The target was the biopolymer transporter ExbD from Zunongwangia.

Target sequence: MGINAQSSIENNNVFYLNVFINANKTIYVEEEKTSFQDVQNQVTKMLRKQPFKLDQQIIFRIFGDKDLDMGYIIDVNAEMRKAIQENIKTERYLLETKKLNIDGQNWFQKIDLKALKQ

Starting minibinder sequence: SKEEEEKIVEEVYKKVLSSPIRKEILKSGLIEGIRAISFNYLVDIAEEIVAEKVKNLPEEKRKEAVKKRSNIVNNKVKKKIFKLLEELEKQ

Predicted starting complex, target first:
């Protein structure tokens, strides 16, 4: 019962949608490897899967390798924003992914997303 | 306009490092041993400053000019920020 519903209501009125871009420009929307051309569609798919999604604030998070061209990261963000018409707050982070041997398949296991709140 | 570009880069860098914004940007959280650096304020500051510099262009050209010029500024300021963080880690 209710772990999902109680956790959603009590602790957080925010849905985070996370995108990771590795040093080779490979994009992951959540856990799904996604071509640049498919980013809009994949984000739309993820947003449509959310129960009770329209009464929550949506925040995009983008994690990119520190050596990526900033324009590429911004272009990926622009593709994400095409999936929804309202202005969406976006949190943008740069990571030293090569030094720490992170790729997109395991990025969510390596990143403690709760630590980013503070 | 290489000199103008460098002036914009310095202006953005100094504004990014101003006291209240510096704390937001240098919130280096260890994420399972991974340094993550927020660059939200960098992108917004760069776009704001560049938009002012190109405000006299025809409207249809302004958006692309802001994108192109702010991308150059963003990449250069990013490098300055990471160099600063490396210097601070040695202390």
């Amino acid at each position: 019962m209710g772990i999902n519903a109680q956790s959603s209501i009590e602790n957080n009125n925010v849905f985070y949608l996370n995108v990771f871009i590795n040093a080779n420009k490979t994009i992951y929307v959540e856990e799904e490897k996604t071509s640049f051309q498919d980013v809009q569609n994949q984000v739309t798919k993820m947003l449509r899967k959310q129960p009770f999604k329209l009464d929550q604030q949506i925040i995009f998070r983008i994690f990119g390798d520190k050596d990526l061209d900033m324009g590429y990261i911004i272009d990926v963000n622009a593709e994400m924003r095409k999936a929804i018409q309202e202005n969406i707050k976006t949190e943008r982070y740069l990571l030293e992914t090569k030094k720490l041997n992170i790729d997109g398949q395991n990025w969510f296991q390596k990143i403690d997303l709760k630590a980013l709140k503070q | 306009s290489k000199e103008e570009e460098e002036k914009i880069v310095e202006e953005v860098y100094k504004k990014v490092l101003s006291s209240p914004i510096r704390k937001e940007i240098l919130k280096s959280g260890l994420i399972e041993g991974i340094r993550a650096i927020s660059f939200n304020y960098l992108v917004d500051i760069a776009e704001e400053i560049v938009a002012e510099k190109v405000k006299n262009l025809p409207e249809e050209k302004r958006k692309e000019a802001v994108k192109k010029r702010s991308n150059i500024v963003n990449n250069k300021v990013k490098k300055k920020i990471f160099k600063l963080l490396e210097e601070l880690e040695k202390q």

None of these binders was made or assayed; all structures and effects on binding were computed.

## Candidate 1

Mutating asparagine 75 to methionine in the binder was expected to lower affinity sharply. In the binder's third helix, Asn75 had hydrogen-bonded to the target's Asp69 and Met70 backbone while resting against Met70. The mutant could not be placed reliably on the target, perhaps because methionine cannot replace those polar bonds. The starting design remained the reference.

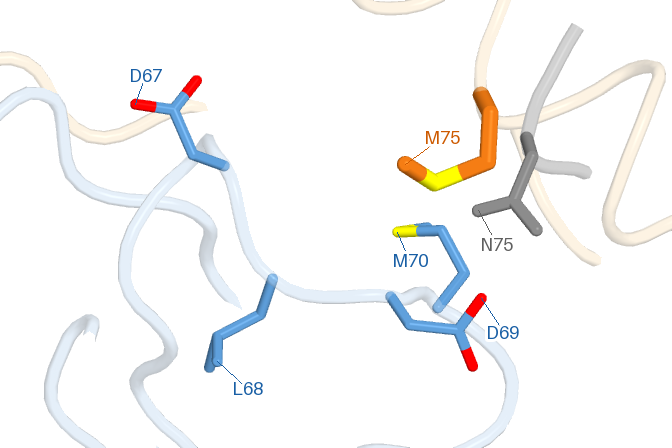
Asparagine 75 to methionine beside target Asp69 and Met70, with the old side chain gray, the new one orange and target residues blue. These views use one predicted model apiece and draw its polar contacts as dashes; only those that persist from model to model count as bonds in the text.

## Candidate 2

Phenylalanine 39 to isoleucine with leucine 42 to methionine, both in the binder's second helix, was likely an improvement. Ile39 kept the backbone hydrogen bond to target Arg92 and the packing against Met70, Arg92 and Leu94, but gave up Ile73 and Tyr93. Residue 42 only grazed target Met70 before and after. The contacts did not explain the gain, and neither mutation could be credited alone. Both entered the reference.

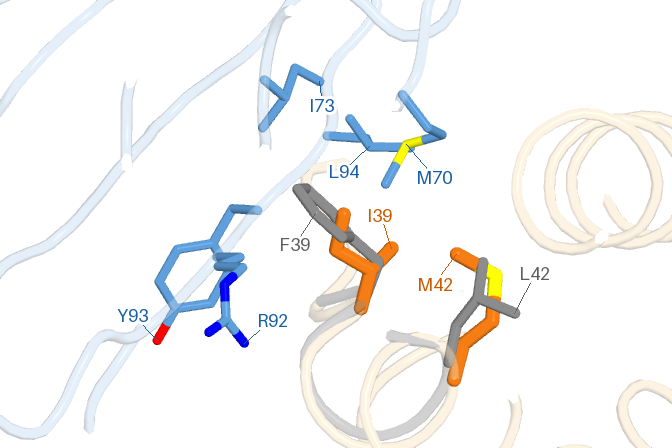
Phenylalanine 39 to isoleucine and leucine 42 to methionine, with target Met70, Ile73, Arg92, Tyr93 and Leu94.

## Candidate 3

Valine 43 to leucine was a predicted gain for binding. From the second helix, valine had scarcely reached target Met70 and Ile74, whereas the longer leucine packed against Ile74 and Arg92, probably filling spare room. Binder Arg35 also gained a backbone hydrogen bond to target Glu96, and binder Ala36 settled against target Leu95. This candidate became the reference.

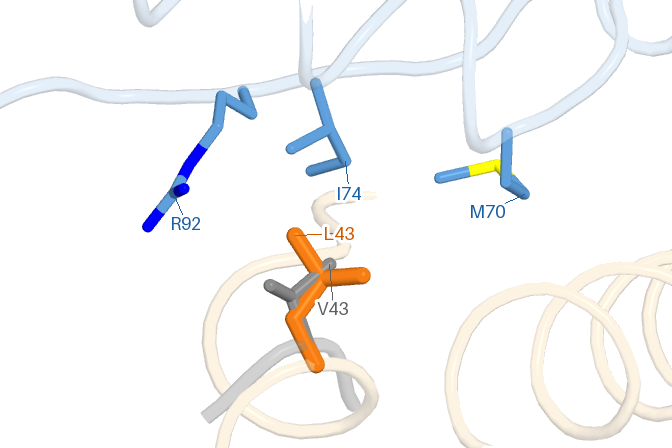
Valine 43 to leucine, with target Met70, Ile74 and Arg92.

## Candidate 4

With arginine 35 to lysine and phenylalanine 82 to histidine, the binder was predicted to grip the target far worse. Lysine kept the loop's positive charge but lost the salt bridge and backbone hydrogen bond to target Glu96. In the third helix, His82 still met target Lys66 but no longer Leu94. Either loss could have mattered, and neither mutation was kept.

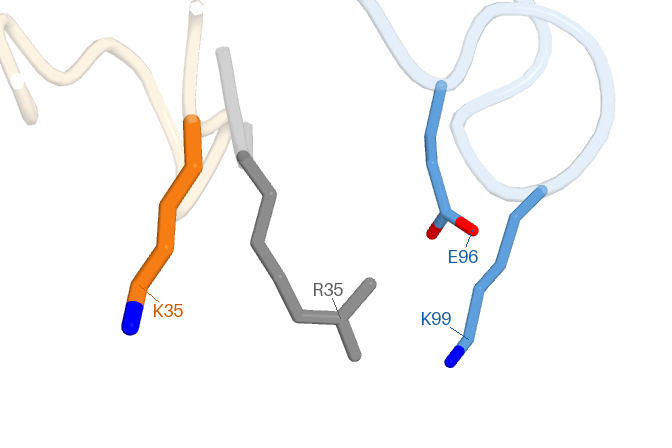
Arginine 35 to lysine, with target Glu96 and Lys99.

## Candidate 5

Here is what asparagine 40 to glutamate with glutamate 89 to tyrosine did in the model: it lowered affinity greatly. Asn40, in the second helix, had hydrogen-bonded to the backbone of target Thr90 and Arg92. Glutamate kept the Arg92 bond and formed a salt bridge there, but lost Thr90. Tyr89, in the third helix, lost a faint contact with target Lys99. The new salt bridge was evidently not enough, and the reference stood.

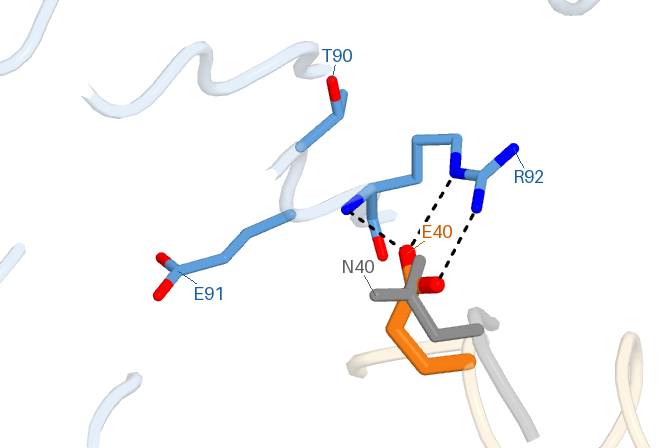
Asparagine 40 to glutamate, with target Thr90, Glu91 and Arg92.

## Candidate 6

Asparagine 75 to aspartate was expected to leave affinity roughly intact. Aspartate kept the packing and backbone hydrogen bond with target Met70, although the bond to target Asp69 gave way to a close approach of like charges. A short side chain able to accept a hydrogen bond from Met70 therefore seemed more important than the Asp69 bond. The reference kept asparagine.

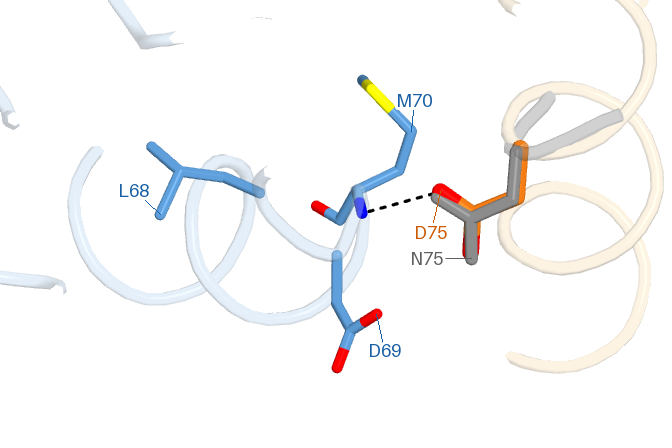
Asparagine 75 to aspartate, with target Leu68, Asp69 and Met70.

## Candidate 7

Asparagine 74 to isoleucine was likely a major setback. Both side chains packed on target Met70 from the third helix. Elsewhere, binder Leu43 lost target Ile74 and binder Ile34 gained target Lys110. These shifts did not readily explain so large a drop, and the mutation was discarded.

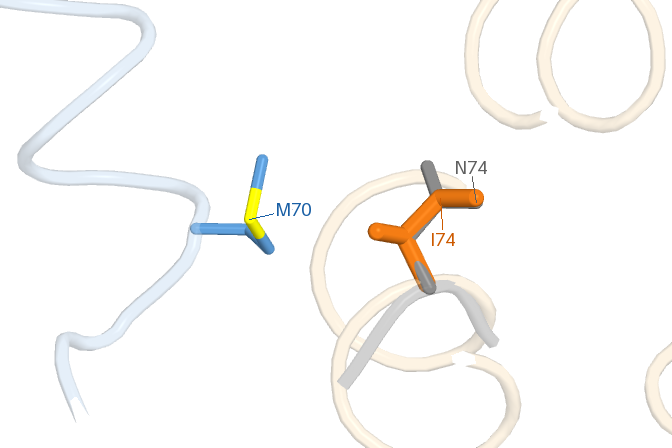
Asparagine 74 to isoleucine, with target Met70.

## Candidate 8

Glutamate 89 to tyrosine, on its own, was a predicted loss for binding. Glutamate had only brushed target Lys99 but may have offered a useful opposite charge. Tyrosine found no lasting partner, and binder Leu43 lost target Ile74. The drop was smaller than in candidate 5, suggesting that Glu40 had added harm there. The reference was unchanged.

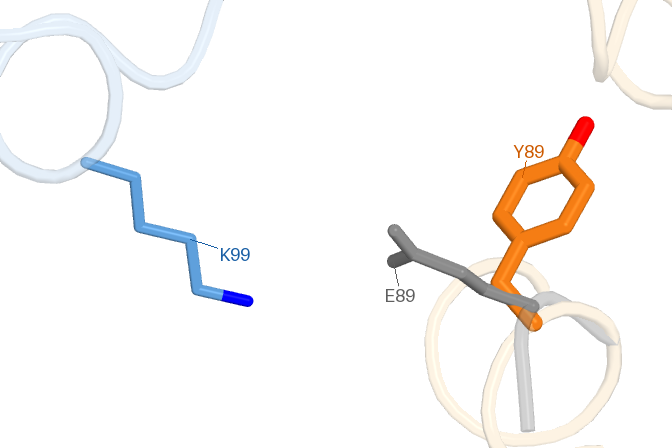
Glutamate 89 to tyrosine, with target Lys99.

## Candidate 9

With asparagine 74 to leucine and phenylalanine 82 to histidine, the modelled binder gripped much worse. Leu74 still packed on target Met70, while the more polar His82 again lost target Leu94. The binder's loop and strand also shed contacts with target Ile111, Glu96 and Leu95. Both positions had featured in earlier large losses, so the blame could not be divided. Neither mutation was retained.

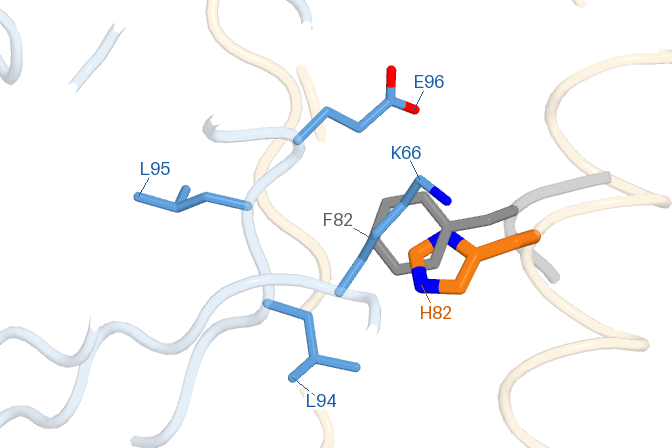
Phenylalanine 82 to histidine, with target Lys66, Leu94, Leu95 and Glu96.

## Candidate 10

Isoleucine 31 to asparagine with asparagine 40 to alanine lowered predicted affinity. Ile31, in the binder's loop, had lain against target Lys110, Ile111 and Asp112, where the polar asparagine made no stable contact. Alanine, lacking an amide, gave up the hydrogen bonds to target Thr90 and Arg92. Binder Asn71 gained bonds to target Asp69 and Gly71, apparently without compensating. The pair was dropped.

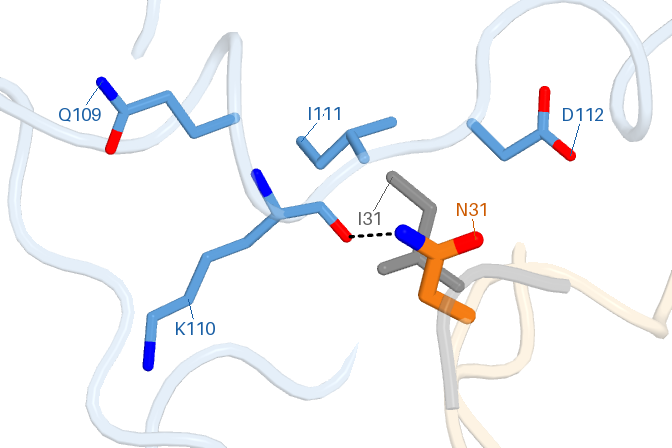
Isoleucine 31 to asparagine, with target Lys110, Ile111 and Asp112.

## Candidate 11

Isoleucine 34 to histidine with lysine 78 to glutamate was expected to lower affinity steeply. In the loop, His34 kept target Leu100 but traded Leu95 for Lys99. In the third helix, Glu78 still packed on target Met70 and Leu94 but lost the hydrogen bonds to the Lys66 and Leu68 backbone. Lysine can donate to backbone carbonyls and glutamate cannot, a plausible contributor, though the mutations were not separated. The reference held.

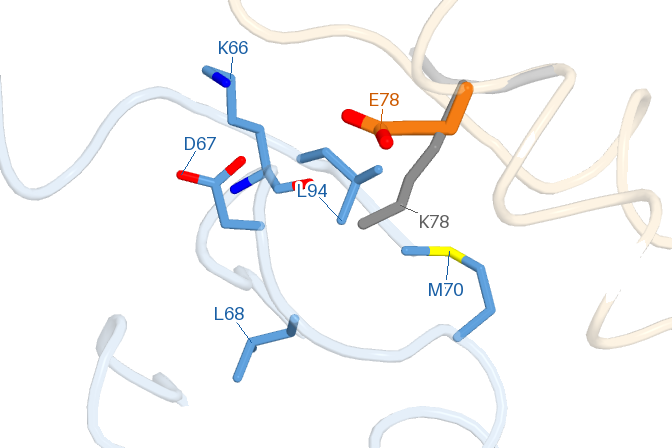
Lysine 78 to glutamate, with target Lys66, Leu68, Met70 and Leu94.

## Candidate 12

Isoleucine 39 back to phenylalanine with asparagine 40 to alanine was likely a large setback. The ring regained target Ile73 and Tyr93, but Ala40 again lost the bonds to target Thr90 and Arg92. Binder contacts with target Ile111, Glu96 and Leu95 also slipped. Broader packing at 39 did not rescue the pair, which was set aside.

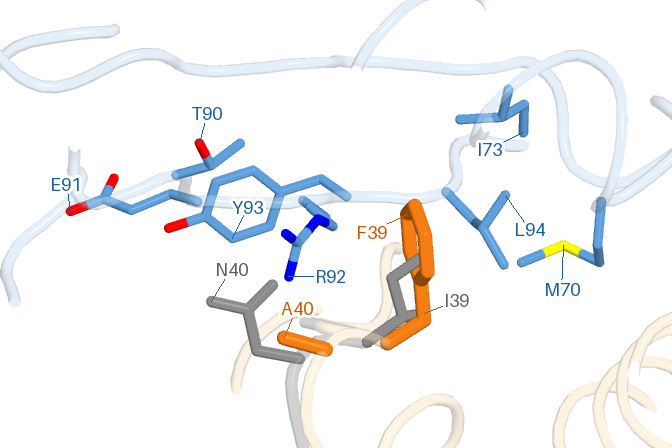
Isoleucine 39 to phenylalanine and asparagine 40 to alanine, with target Met70, Ile73 and Thr90 through Leu94.

## Candidate 13

Isoleucine 39 to phenylalanine with lysine 78 to arginine was a heavy computed loss for binding. Arginine preserved lysine's bonds to the target backbone and added packing on Lys66 and Asp67, while Phe39 again reached target Ile73 and Tyr93. Yet the same contacts with target Ile111, Glu96 and Leu95 slipped, so the bulkier pair may have shifted how the binder sat. Neither was adopted.

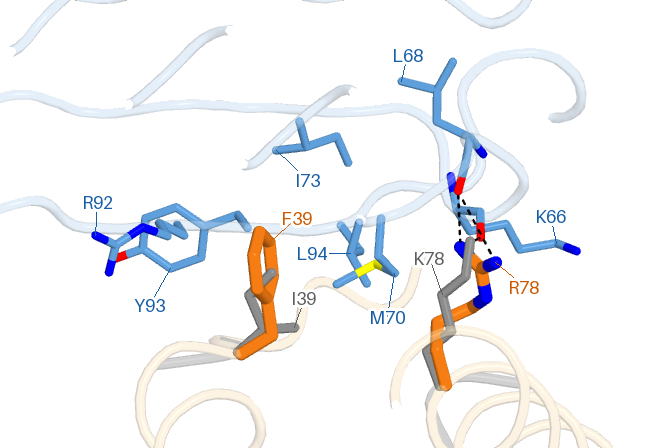
Lysine 78 to arginine and isoleucine 39 to phenylalanine, with target Lys66, Leu68, Met70, Ile73 and Arg92 through Leu94.

## Candidate 14

With phenylalanine 82 to isoleucine, the binder was predicted to grip worse. Like histidine, isoleucine kept target Lys66 and lost Leu94, and binder Arg35, Ala36 and Leu43 each gave up contact too. Hydrophobicity alone seemed insufficient; spanning to Leu94 probably took the large, nonpolar ring. Phe82 stayed in the reference.

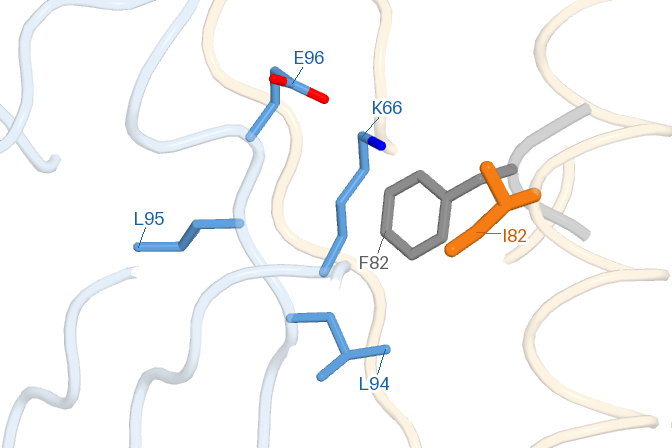
Phenylalanine 82 to isoleucine, with target Lys66, Leu94, Leu95 and Glu96.

## Candidate 15

In the model, asparagine 75 to arginine cut affinity drastically. A positive charge might have suited target Asp69, but arginine held on to neither it nor Met70. Alongside the methionine and aspartate results, this suggested a site fitted to a short hydrogen-bond acceptor. The mutation was not kept.

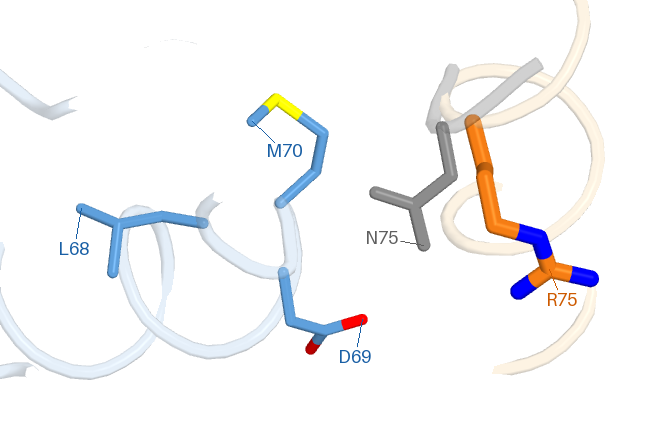
Asparagine 75 to arginine, with target Leu68, Asp69 and Met70.

## Candidate 16

Isoleucine 39 to phenylalanine with asparagine 40 to leucine was expected to weaken binding greatly. This time Phe39 packed only on target Leu94, though its backbone bond to Arg92 survived. Leu40 bonded to target Arg92 only through its own backbone and lost Thr90. Both positions thus engaged the target less, and the reference remained.

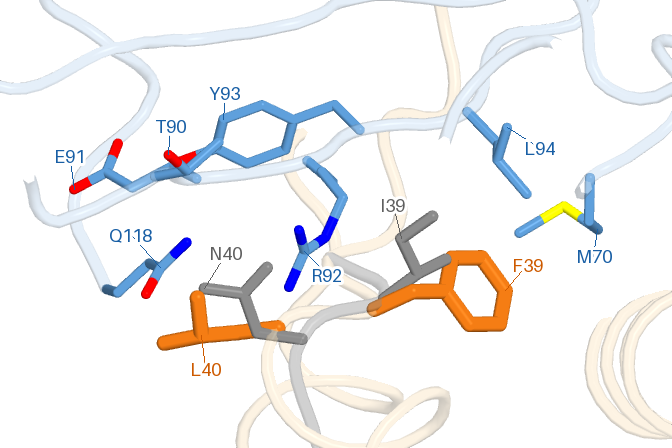
Isoleucine 39 to phenylalanine and asparagine 40 to leucine, with target Met70 and Thr90 through Leu94.

## Candidate 17

Asparagine 40 to leucine alone was likely a severe setback. Leucine resembles asparagine in size, but its side chain cannot hydrogen-bond, and it merely skimmed target Thr90. This pointed to the amide's bonds with target Thr90 and Arg92 as the position's value, and meant that Phe39 was not needed to explain candidate 16. Asn40 was retained.

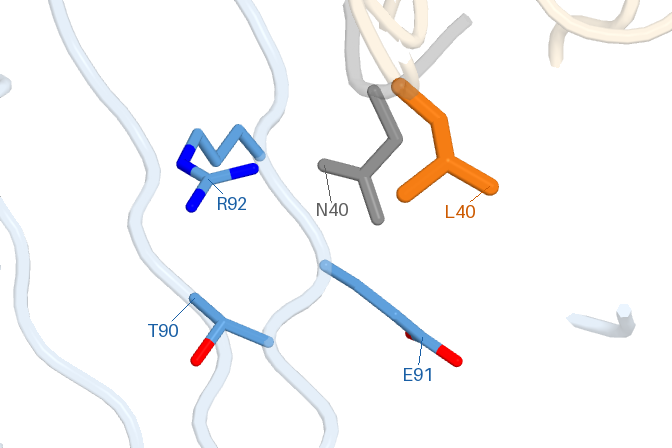
Asparagine 40 to leucine, with target Thr90, Glu91 and Arg92.

## Candidate 18

Asparagine 40 to lysine with leucine 43 to lysine was a large predicted loss for binding. Lys40 lost the hydrogen bonds to the target strand, and Lys43 kept target Ile74 but lost Arg92. Added positive charge near that arginine may have compounded the damage. Neither mutation was carried forward.

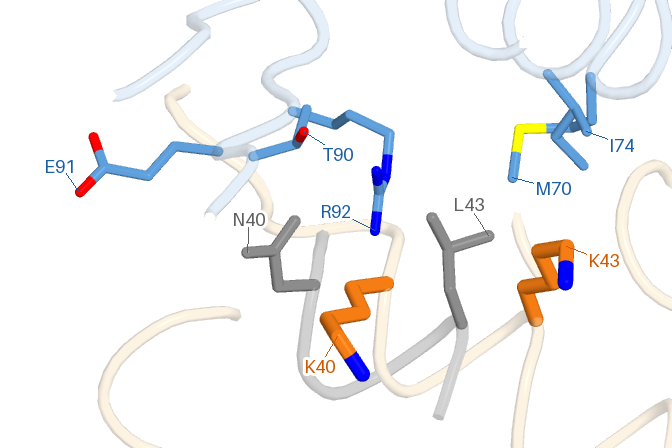
Asparagine 40 to lysine and leucine 43 to lysine, with target Met70, Ile74 and Thr90 through Arg92.

## What the predictions favored

Candidate 3 was the best design, carrying phenylalanine 39 to isoleucine, leucine 42 to methionine and valine 43 to leucine. It was predicted to bind far better than the starting design, with a confidently modelled interface.

Final sequence: SKEEEEKIVEEVYKKVLSSPIRKEILKSGLIEGIRAISINYMLDIAEEIVAEKVKNLPEEKRKEAVKKRSNIVNNKVKKKIFKLLEELEKQ

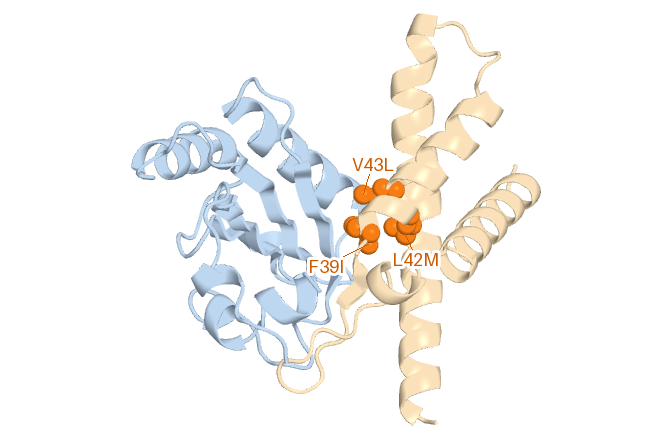
The final complex, with the target pale blue, the binder pale orange and side chains that differ from the start as orange spheres.

The predictions favored a binder that paired with the target's strand, through backbone bonds from binder residues 35, 37 and 39 to target Glu96, Leu94 and Arg92. Side chains that bonded to exposed target backbone appeared central: asparagine at 40 for Thr90 and Arg92, asparagine or aspartate at 75 for Met70, and lysine at 78 for Lys66 and Leu68.

Around these, the models favored nonpolar packing, with leucine at 43 against target Ile74 and phenylalanine at 82 against target Leu94. Isoleucine at 39 with methionine at 42 was preferred as a pair. The binder's Ile31 and Ile34 covered target Ile111, Leu95 and Leu100, and its Arg35 paired with target Glu96, although these positions, like 78, were changed only in combination.

The predictions argued against replacing the binder's Asn40, long side chains at 75, branched hydrophobic residues at 74, smaller ones at 82 and tyrosine in place of Glu89. Extra bulk or a new salt bridge was no reliable route to higher predicted affinity when established contacts slipped in exchange.